The target was a tRNA methyltransferase from Bacillaceae, or possibly one domain of it.

Target sequence: MNLIKSVINNKINNITADELMKYAQQYSISLTNNEAVNIAGVLKGKKYDVFNDSERSVIIREISKIAGVKTAKEVNRLFLNLTRFG

Starting minibinder: DNEEEIFTELSDGGRRMSLTIDDKKKMVKVKFSKKVKDKNGNIIIKKATLKAKLKKLKNQKENLDAIFDLIIRAMKKMQEILKEIIESDEQ

The two are predicted to dock like this:
């Protein structure tokens, strides 16, 4: 796997609640600490490939269940920017 | 003389991201580049490049975390550049 993809996927699959809050604040995405804890728990150990459209959609659906559609849409935009290089 | 330098890139359409790691100098560079249309329909290339110093590191995980943070910061810089173009075109 390309090193760039490995770096990105590794972070997403091991991201902590604190890191989620940090990035959400940087991008002005509404997210509570409790939502961040729950999202981090769903991602941990799953080995998602965010460059895969189907696997990315699963992640976004889980975020929508936890934090709502508006937050999930904003996170999806970040994932697309990240996987589509800007 | 930099046999420890690692270069990798991804590209898709008119978009590209590259990552350069120089272990001897303890530097990492991330570059985003994207083809966009200006207001006249001309294709131009916008670039965002950031560099960071890697610490003499404790472990591989910390290196990867630092590289990811640099990717995010470079992506945000590219988005700011593109936002200015989009807003100008809408007006």
């Amino acid at each position: 796997m390309n090193l760039i993809k490995s770096v990105i996927n590794n972070k997403i699959n091991n991201i902590t609640a604190d890191e989620l809050m940090k990035y959400a604040q940087q991008y002005s995405i509404s997210l509570t600490n409790n939502e961040a804890v729950n999202i981090a728990g769903v991602l941990k150990g799953k080995k998602y490939d965010v460059f895969n459209d189907s696997e990315r959609s699963v992640i976004i659906r889980e975020i929508s269940k936890i934090a709502g559609v508006k937050t999930a849409k904003e996170v999806n935009r970040l994932f697309l920017n990240l996987t589509r290089f800007g | 003389d930099n046999e420890e330098e690692i270069f990798t890139e991804l590209s898709d359409g008119g978009r590209r991201m590259s990552l350069t790691i120089d272990d001897k100098k303890k530097m990492v560079k991330v570059k985003f580049s994207k083809k966009v249309k200006d207001k006249n329909g001309n294709i131009i290339i916008k670039k965002a490049t950031l560099k960071a110093k890697l610490k003499k590191l404790k472990n591989q995980k910390e290196n990867l975390d630092a590289i990811f943070d640099l990717i995010i910061r470079a992506m945000k810089k590219m988005q700011e550049i593109l936002k200015e173009i989009i807003e100008s075109d809408e007006q």

All structures and changes in binding described here were predicted by computation, not measured.

Round 1 tried Asp12→Lys/Ile72→Leu on the binder, and predicted affinity stayed about the same. Position 12, on the first strand, only grazed the target's Phe85 with either charge. On the helix, leucine kept isoleucine's contacts with target Tyr23 and Leu82 but lost Tyr27, while binder Asp69 gained a hydrogen bond to that same Tyr23. The starting design remained the current lead.

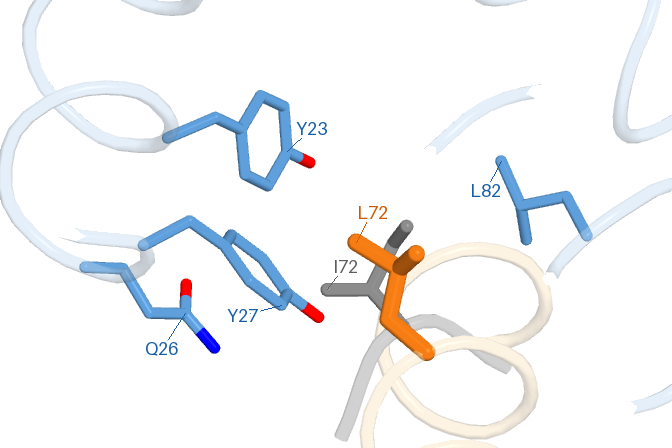
Ile72→Leu, with the old side chain in gray, the new one in orange and target Tyr23, Gln26, Tyr27 and Leu82 in blue. The close-ups each come from a single predicted structure, whose polar contacts are dashed; the text goes by what most predictions agree on, which may be fewer bonds.

With Leu10→Asp/Lys76→Leu in round 2, predicted affinity fell. Leu10, on the first strand, had nestled among the target's Asn2, Ile4, Lys5, Phe51 and Phe85. Aspartate held none of them, and the strand's hydrogen bonds to Asn2 disappeared too. On the helix, Leu76 traded a hydrogen bond to the target's Gln26 backbone for packing against Gln26 and Tyr27. Putting a charge in a largely greasy site was probably the greater cost.

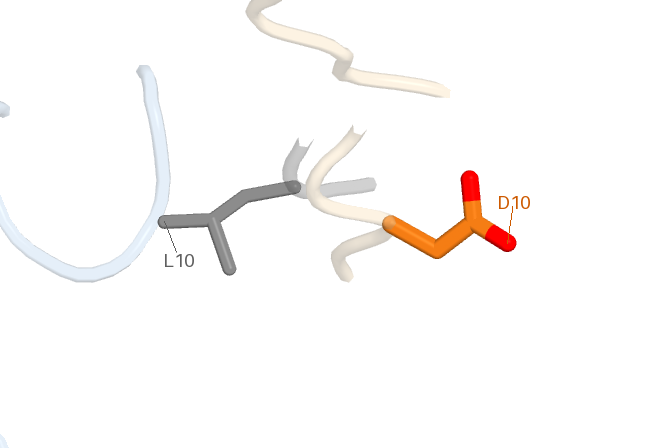
Leu10→Asp, with the old binder laid onto the new pose and no target residue close enough to draw.

Round 3 brought Phe32→Val/Ile72→Leu/Met75→Ala/Lys83→Glu, and the result was expected to be a stronger binder. Val32, on the third strand, still met target Phe85. On the helix, Ala75 lay against target Asn81 and Phe85, where methionine had reached Tyr27, Asn81 and Leu82. Leu72 kept its predecessor's partners, and position 83 stayed out of contact.

Elsewhere, binder Lys61 gained a salt bridge to target Glu19, Asp69 a hydrogen bond to target Tyr23, and Ile71 a contact with target Val7. Trimming two bulky side chains may have let the helix settle more snugly, though no change was tested alone. All four were carried forward in the current lead.

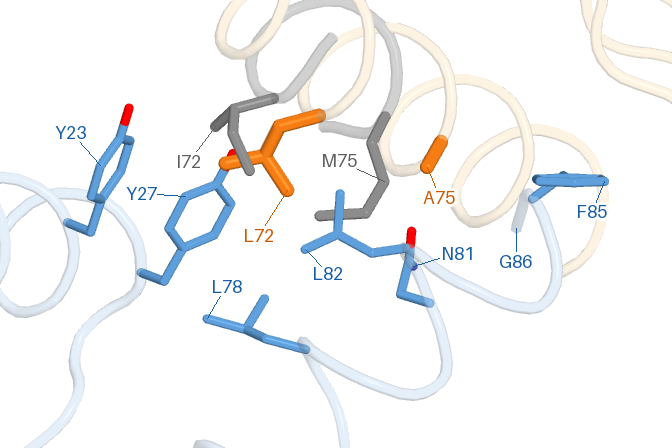
Met75→Ala and Ile72→Leu beside target Tyr23, Tyr27, Asn81, Leu82 and Phe85.

Thr49→Ile/Ile85→Val, in round 4, ranked about level with the current lead and was not kept. Neither position 49 on the fourth strand nor position 85 on the helix had a lasting contact with the target before or after, which probably explains the indifference.

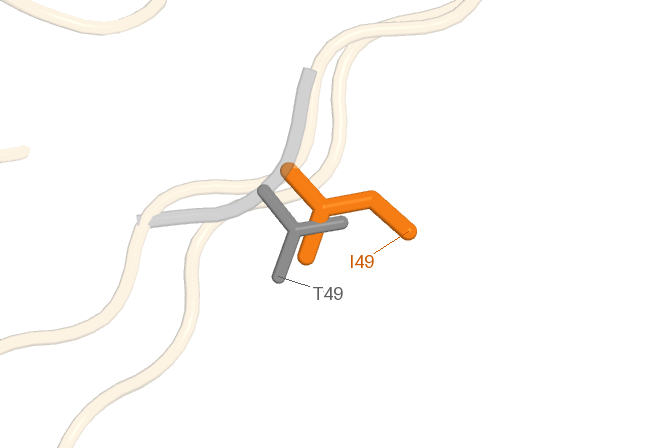
Thr49→Ile, with no target residue near enough to be shown.

In round 5, Ser18→Glu/Asp65→Lys/Ile67→Met/Ile71→Leu sent predicted affinity sharply down. The variant could not be placed reliably on the target, so only the old contacts offered clues. On the helix, Asp65 had formed a salt bridge with target Lys11, which a lysine would tend to repel. Ile67 and Ile71 had both leaned on target Val7, and Ile71 on Ile8 too, so reshaping them may have spoiled the fit. Ser18 had only brushed target Ile4.

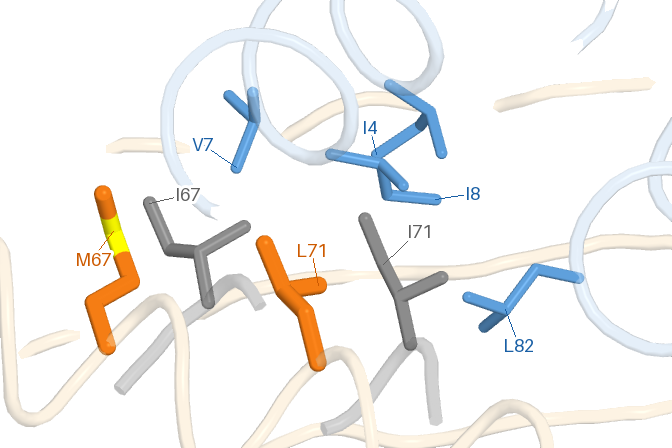
Ile71→Leu and Ile67→Met with target Ile4, Val7, Ile8 and Leu82.

Round 6 combined Arg16→His/Phe68→Leu/Ala75→Gly/Met78→Lys and ranked far worse, with no trustworthy model of the complex. In the current lead, the helix's Phe68 spanned target Val7, Ile8, Lys11, Tyr23 and Leu82, a patch that leucine might not fill. Glycine tends to loosen helices, and Lys78 put a charge where methionine had rested on target Phe85 and Gly86. Any of these could have contributed, while Arg16 had hardly met the target.

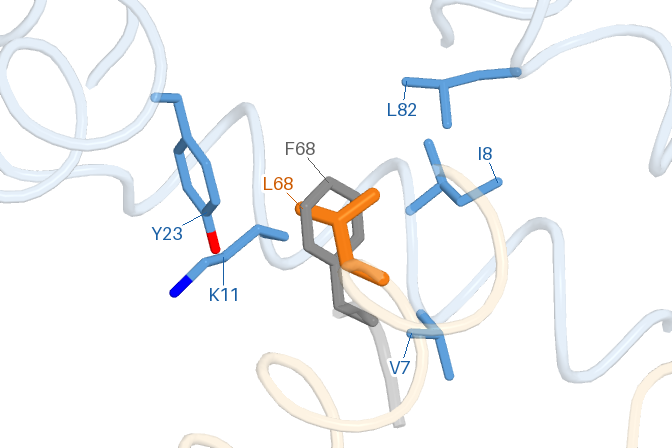
Phe68→Leu among target Val7, Ile8, Lys11, Tyr23 and Leu82.

The changes of round 7, Ile67→Phe/Asp69→Leu/Leu72→Val/Lys76→Met, were predicted to diminish binding greatly. All lay on the helix, and their new contacts were uncertain. Leucine could not supply Asp69's hydrogen bond to target Tyr23, and valine had less reach than Leu72 toward target Tyr23, Tyr27 and Leu82. Phe67 may also have crowded target Val7. The effect of replacing Lys76, which had lain against target Tyr27, could not be separated out.

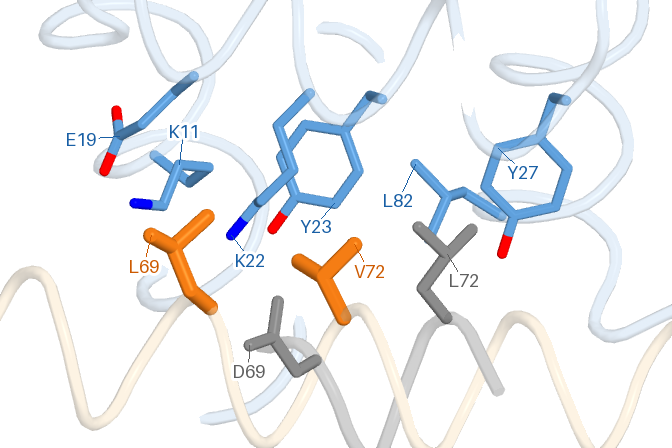
Leu72→Val and Asp69→Leu, laid onto the earlier design's pose, near target Lys22, Tyr23, Tyr27 and Leu82.

Predicted affinity decreased steeply in round 8, with Arg15→Tyr/Lys34→Glu. Locally the swaps looked attractive: Tyr15 on the second strand touched target Phe85 as well as Arg84, and Glu34 on the third formed a salt bridge with that arginine. But Lys34's hydrogen bond to the backbone of target Gly86 was gone, along with some packing by binder Leu10, Ala75 and Met78. Gly86 ends the target chain as modelled, and such an end may suit a positive partner better than a negative one.

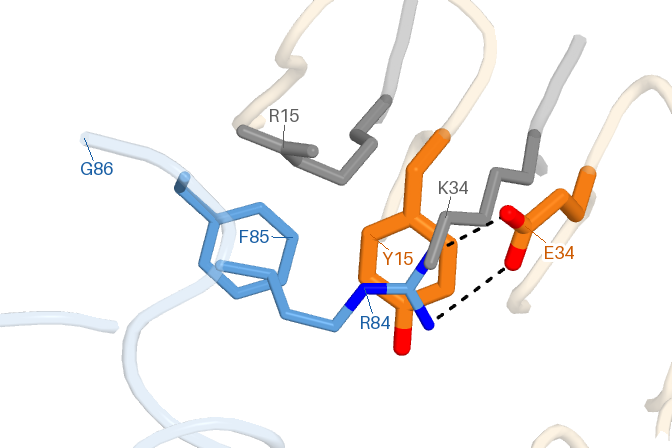
Arg15→Tyr and Lys34→Glu next to target Arg84, Phe85 and Gly86.

Round 9 tested Ser18→Ala/Leu19→Ile/Leu72→Ile/Gln79→Tyr, giving what was expected to be a weaker binder. Ile72 added a contact with target Leu78 and a backbone hydrogen bond to Tyr27. However, Ile19 on the second strand lost target Leu3, and Tyr79 on the helix merely rested against target Asn81, where glutamine had made a hydrogen bond. Binder Thr8 also lost its bond to target Asn2. The losses apparently outweighed the gains.

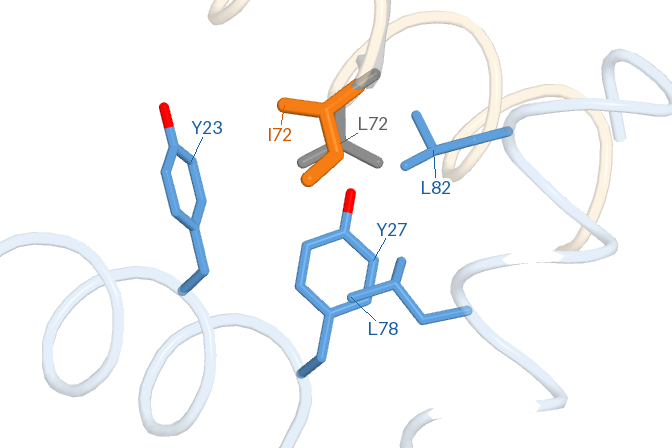
Leu72→Ile with target Tyr23, Tyr27, Leu78 and Leu82.

Round 10 paired Ile67→Ala/Lys76→Met, and predicted affinity rose. Lys76 had touched only Tyr27 on the target, whereas methionine reached Tyr27, Leu78 and Asn81. Its flexible, uncharged chain plausibly suited this partly greasy surface. Earlier in the helix, Ala67 all but let go of target Val7, binder Phe68 lost that residue too, and Lys61's salt bridge to target Glu19 disappeared. The contacts pointed toward methionine as the source of the gain without proving it. Both changes joined the current lead.

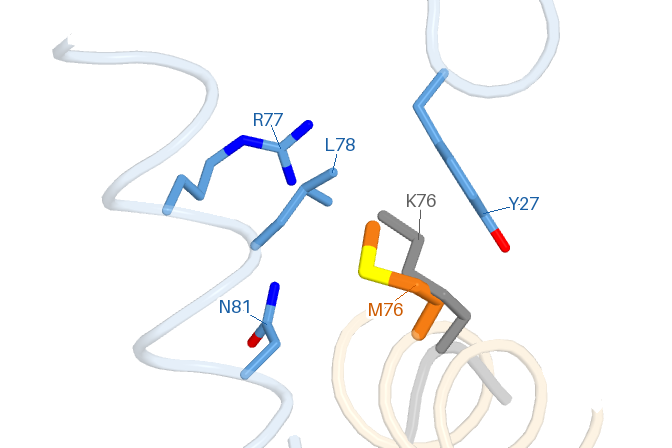
Lys76→Met beside target Tyr27, Arg77, Leu78 and Asn81.

Glu9→Asp/Arg15→Val/Ser18→Gly/Val32→Leu ranked far worse in round 11. All four changes sat in the sheet. Asp9 lost the backbone hydrogen bond to target Asn2, Val15 kept target Phe85 but dropped Arg84, and Leu32 still met Phe85. The binder's unchanged Leu10 slipped off target Lys5 and Phe51. Aspartate and glycine are both poor strand formers, so the sheet may have presented its side chains less well.

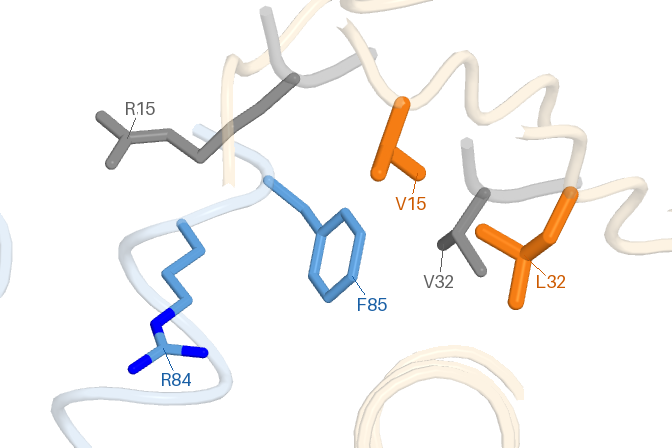
Arg15→Val and Val32→Leu with target Arg84 and Phe85.

Round 12, Arg16→Trp/Val32→Ile/Phe68→Ile/Ala75→Leu, was expected to give a much weaker binder, and no dependable arrangement of the two proteins emerged. Isoleucine removed the ring that had covered target Ile8, Lys11, Tyr23 and Leu82. The other changes all added bulk around target Phe85. A gap in one place and crowding in another would be a reasonable explanation.

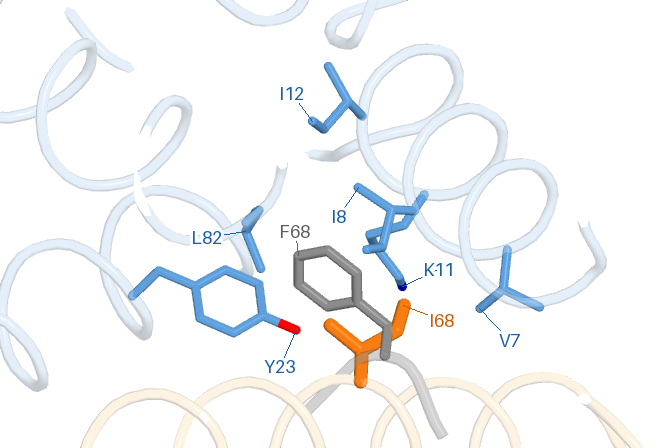
Phe68→Ile among target Val7, Ile8, Lys11, Ile12, Tyr23 and Leu82.

In round 13, Thr8→Ala/Glu9→Lys/Ile45→Thr/Ala75→Ser was predicted to diminish binding. Ala8 stayed against target Leu3 and Ile4 but lacked threonine's hydrogen bond to Asn2. Lys9 kept its own bond to that asparagine, made through the backbone, and position 45 remained out of contact. Ser75 even added a hydrogen bond to the target's Asn81 backbone. The missing hydroxyl at position 8 or the cost of burying one at 75 might have been responsible, but the contacts did not settle it.

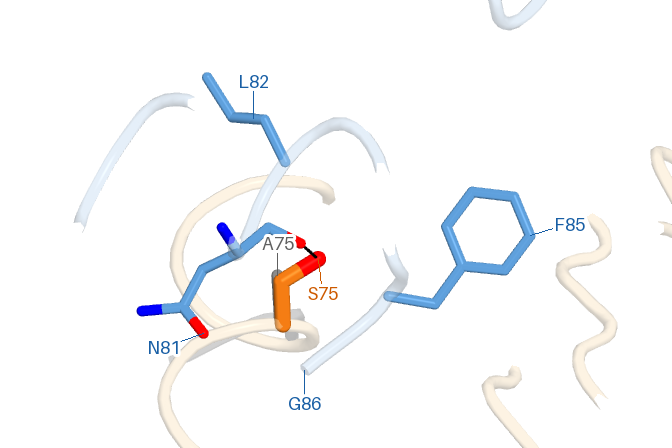
Ala75→Ser near target Asn81, Leu82, Phe85 and Gly86.

Lys26→Glu/Lys34→Asp followed in round 14, and predicted affinity fell a long way. Both positions were on the third strand, but only Lys34 had engaged the target, through hydrogen bonds to the backbone of Arg84 and Gly86. Aspartate cannot donate such bonds and found no stable partner, while binder Met78 and Gln79 also came away from target Gly86. As in round 8, losing Lys34 looked costly, although the more negative overall charge could have mattered too.

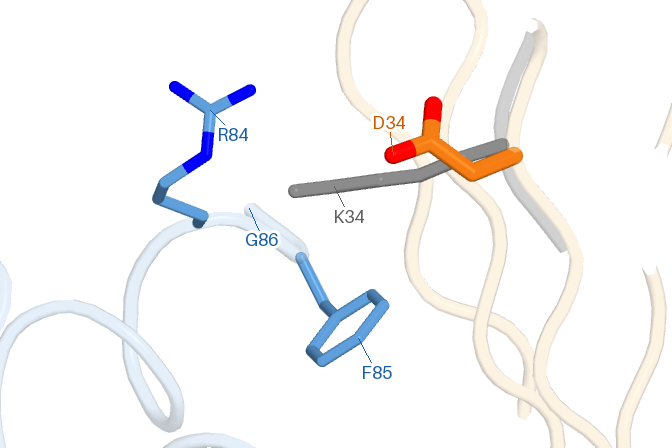
Lys34→Asp with target Arg84, Phe85 and Gly86.

Round 15 introduced Arg16→Met/Leu19→Phe/Asp69→Ile/Leu72→Glu, which ranked much worse and left the binder's placement in doubt. Glutamate put a charge where Leu72 had been tucked against target Tyr23, Tyr27 and Leu82, and Ile69 could not keep the hydrogen bond to Tyr23. Phenylalanine may also have been too large for Leu19's place beside target Leu3 and Ile4.

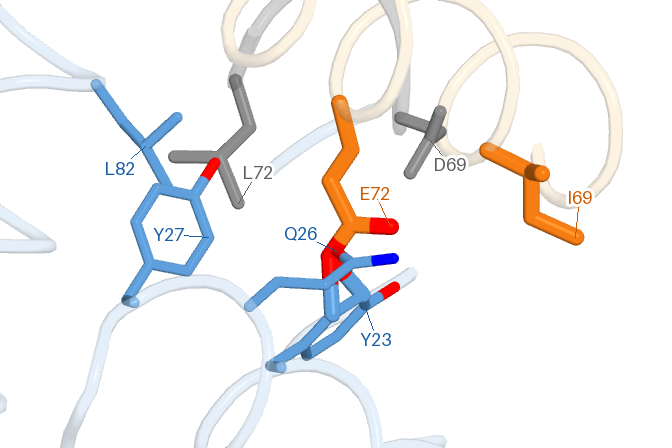
Leu72→Glu and Asp69→Ile beside target Tyr23, Gln26, Tyr27 and Leu82.

With Thr8→Val/Leu10→Ala/Arg15→Gly/Leu82→Ser on the binder in round 16, predicted affinity decreased markedly. The first strand shifted: Val8 now met target Phe85 instead of Asn2, Leu3 and Ile4, and Ala10 touched only target Arg84. Gly15 scarcely reached the target, Ser82 lost a faint contact, and the hydrogen bonds from binder Glu9 and Lys34 vanished. Together with round 2, this suggested that Leu10 anchored the sheet.

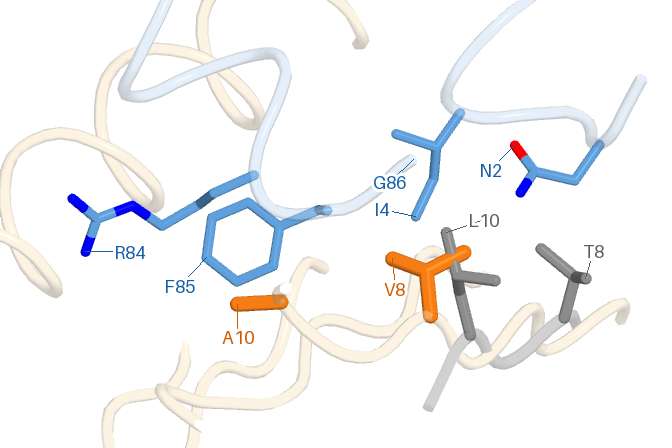
Leu10→Ala and Thr8→Val, with the old binder laid onto the new pose, near target Asn2, Ile4, Arg84 and Phe85.

The variant of round 17, Arg15→Glu/Ser18→Ala/Phe68→Met/Gln79→Leu, was expected to be a far weaker binder. Its position on the target was too uncertain to reveal new contacts. Methionine is greasy but lacks Phe68's broad, flat face, which may have been needed against target Tyr23 and its neighbors. Still, Arg15 had lain along target Arg84 and Phe85, and Gln79 along target Asn81 and Gly86, so the blame could have been shared.

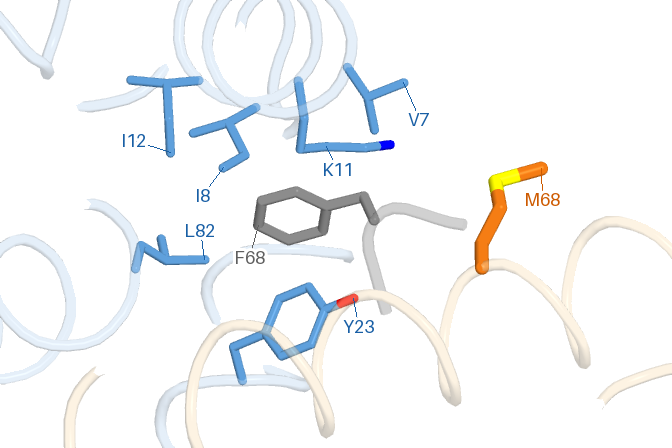
Phe68→Met, laid onto the earlier design's pose, among target Val7, Ile8, Lys11, Tyr23 and Leu82.

In round 18, Arg15→His/Leu64→Tyr/Leu72→Ala/Met76→Ile was predicted to diminish binding severely. His15 kept arginine's partners, and Tyr64 on the helix made fuller contact with target Leu3, Val7 and Asn10. But Ala72 lost target Tyr23 and only skimmed Tyr27 and Leu82, Ile76 no longer reached target Asn81, and binder Lys34 lost its hydrogen bonds. Extra packing at the edge apparently could not make up for a hollow in the middle.

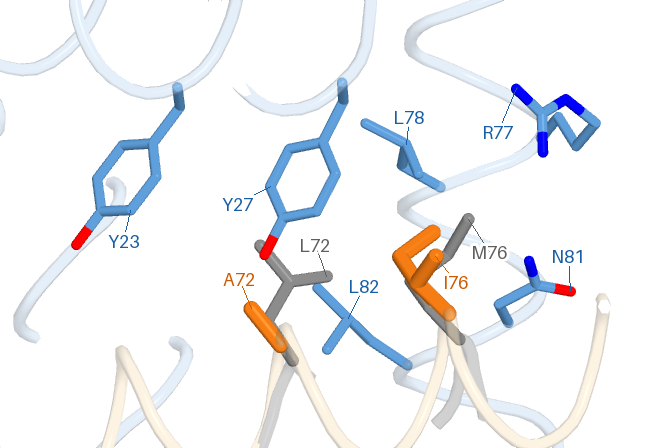
Met76→Ile and Leu72→Ala with target Tyr23, Tyr27, Leu78, Asn81 and Leu82.

The best design overall was the one from round 10, carrying Phe32→Val/Ile67→Ala/Ile72→Leu/Met75→Ala/Lys76→Met/Lys83→Glu. It ranked far better than the start, and its interface was predicted with confidence.

Final sequence: DNEEEIFTELSDGGRRMSLTIDDKKKMVKVKVSKKVKDKNGNIIIKKATLKAKLKKLKNQKENLDAAFDLILRAAMKMQEILEEIIESDEQ

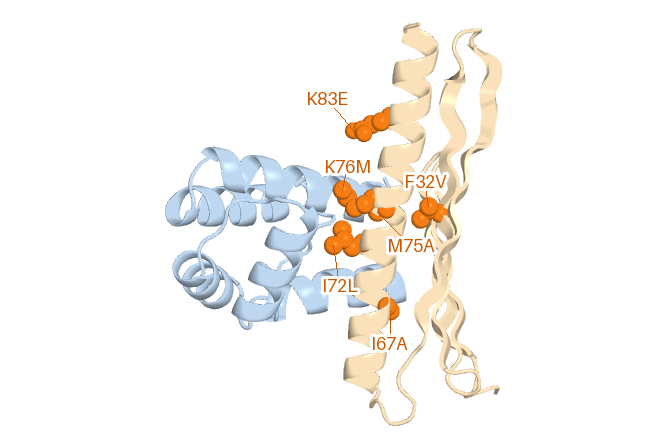
The whole final complex, with the target in pale blue, the binder in pale orange and the side chains that differ from the start as orange spheres.

For this target, the predictions favored a binder that gripped with both helix and sheet. On the helix, that meant an aromatic Phe68 and a medium-sized hydrophobic Leu72 over the target's Tyr23 and Leu82, with Ile71 against target Val7 and Ile8. A small Ala75 sat well beside target Asn81 and Phe85, and a long, uncharged Met76 reached target Tyr27 and Leu78. On the sheet, hydrophobic Leu10, Met17, Leu19 and Val32 together covered target Leu3, Ile4 and Phe85.

The favored polar contacts ringed this core: Thr8 and the backbone of position 9 with target Asn2, Asp65 with target Lys11, Asp69 with target Tyr23, and Lys34 with the backbone at the target's C-terminal end.

The predictions argued against acids at binder positions 10, 34 and 72, against shrinking Leu10 or Leu72, against removing the ring at 68 and against bulk at 75. Because changes always came in groups, each of these preferences was an inference. The recurring pattern was that a new contact seldom helped when it came at the expense of those anchors.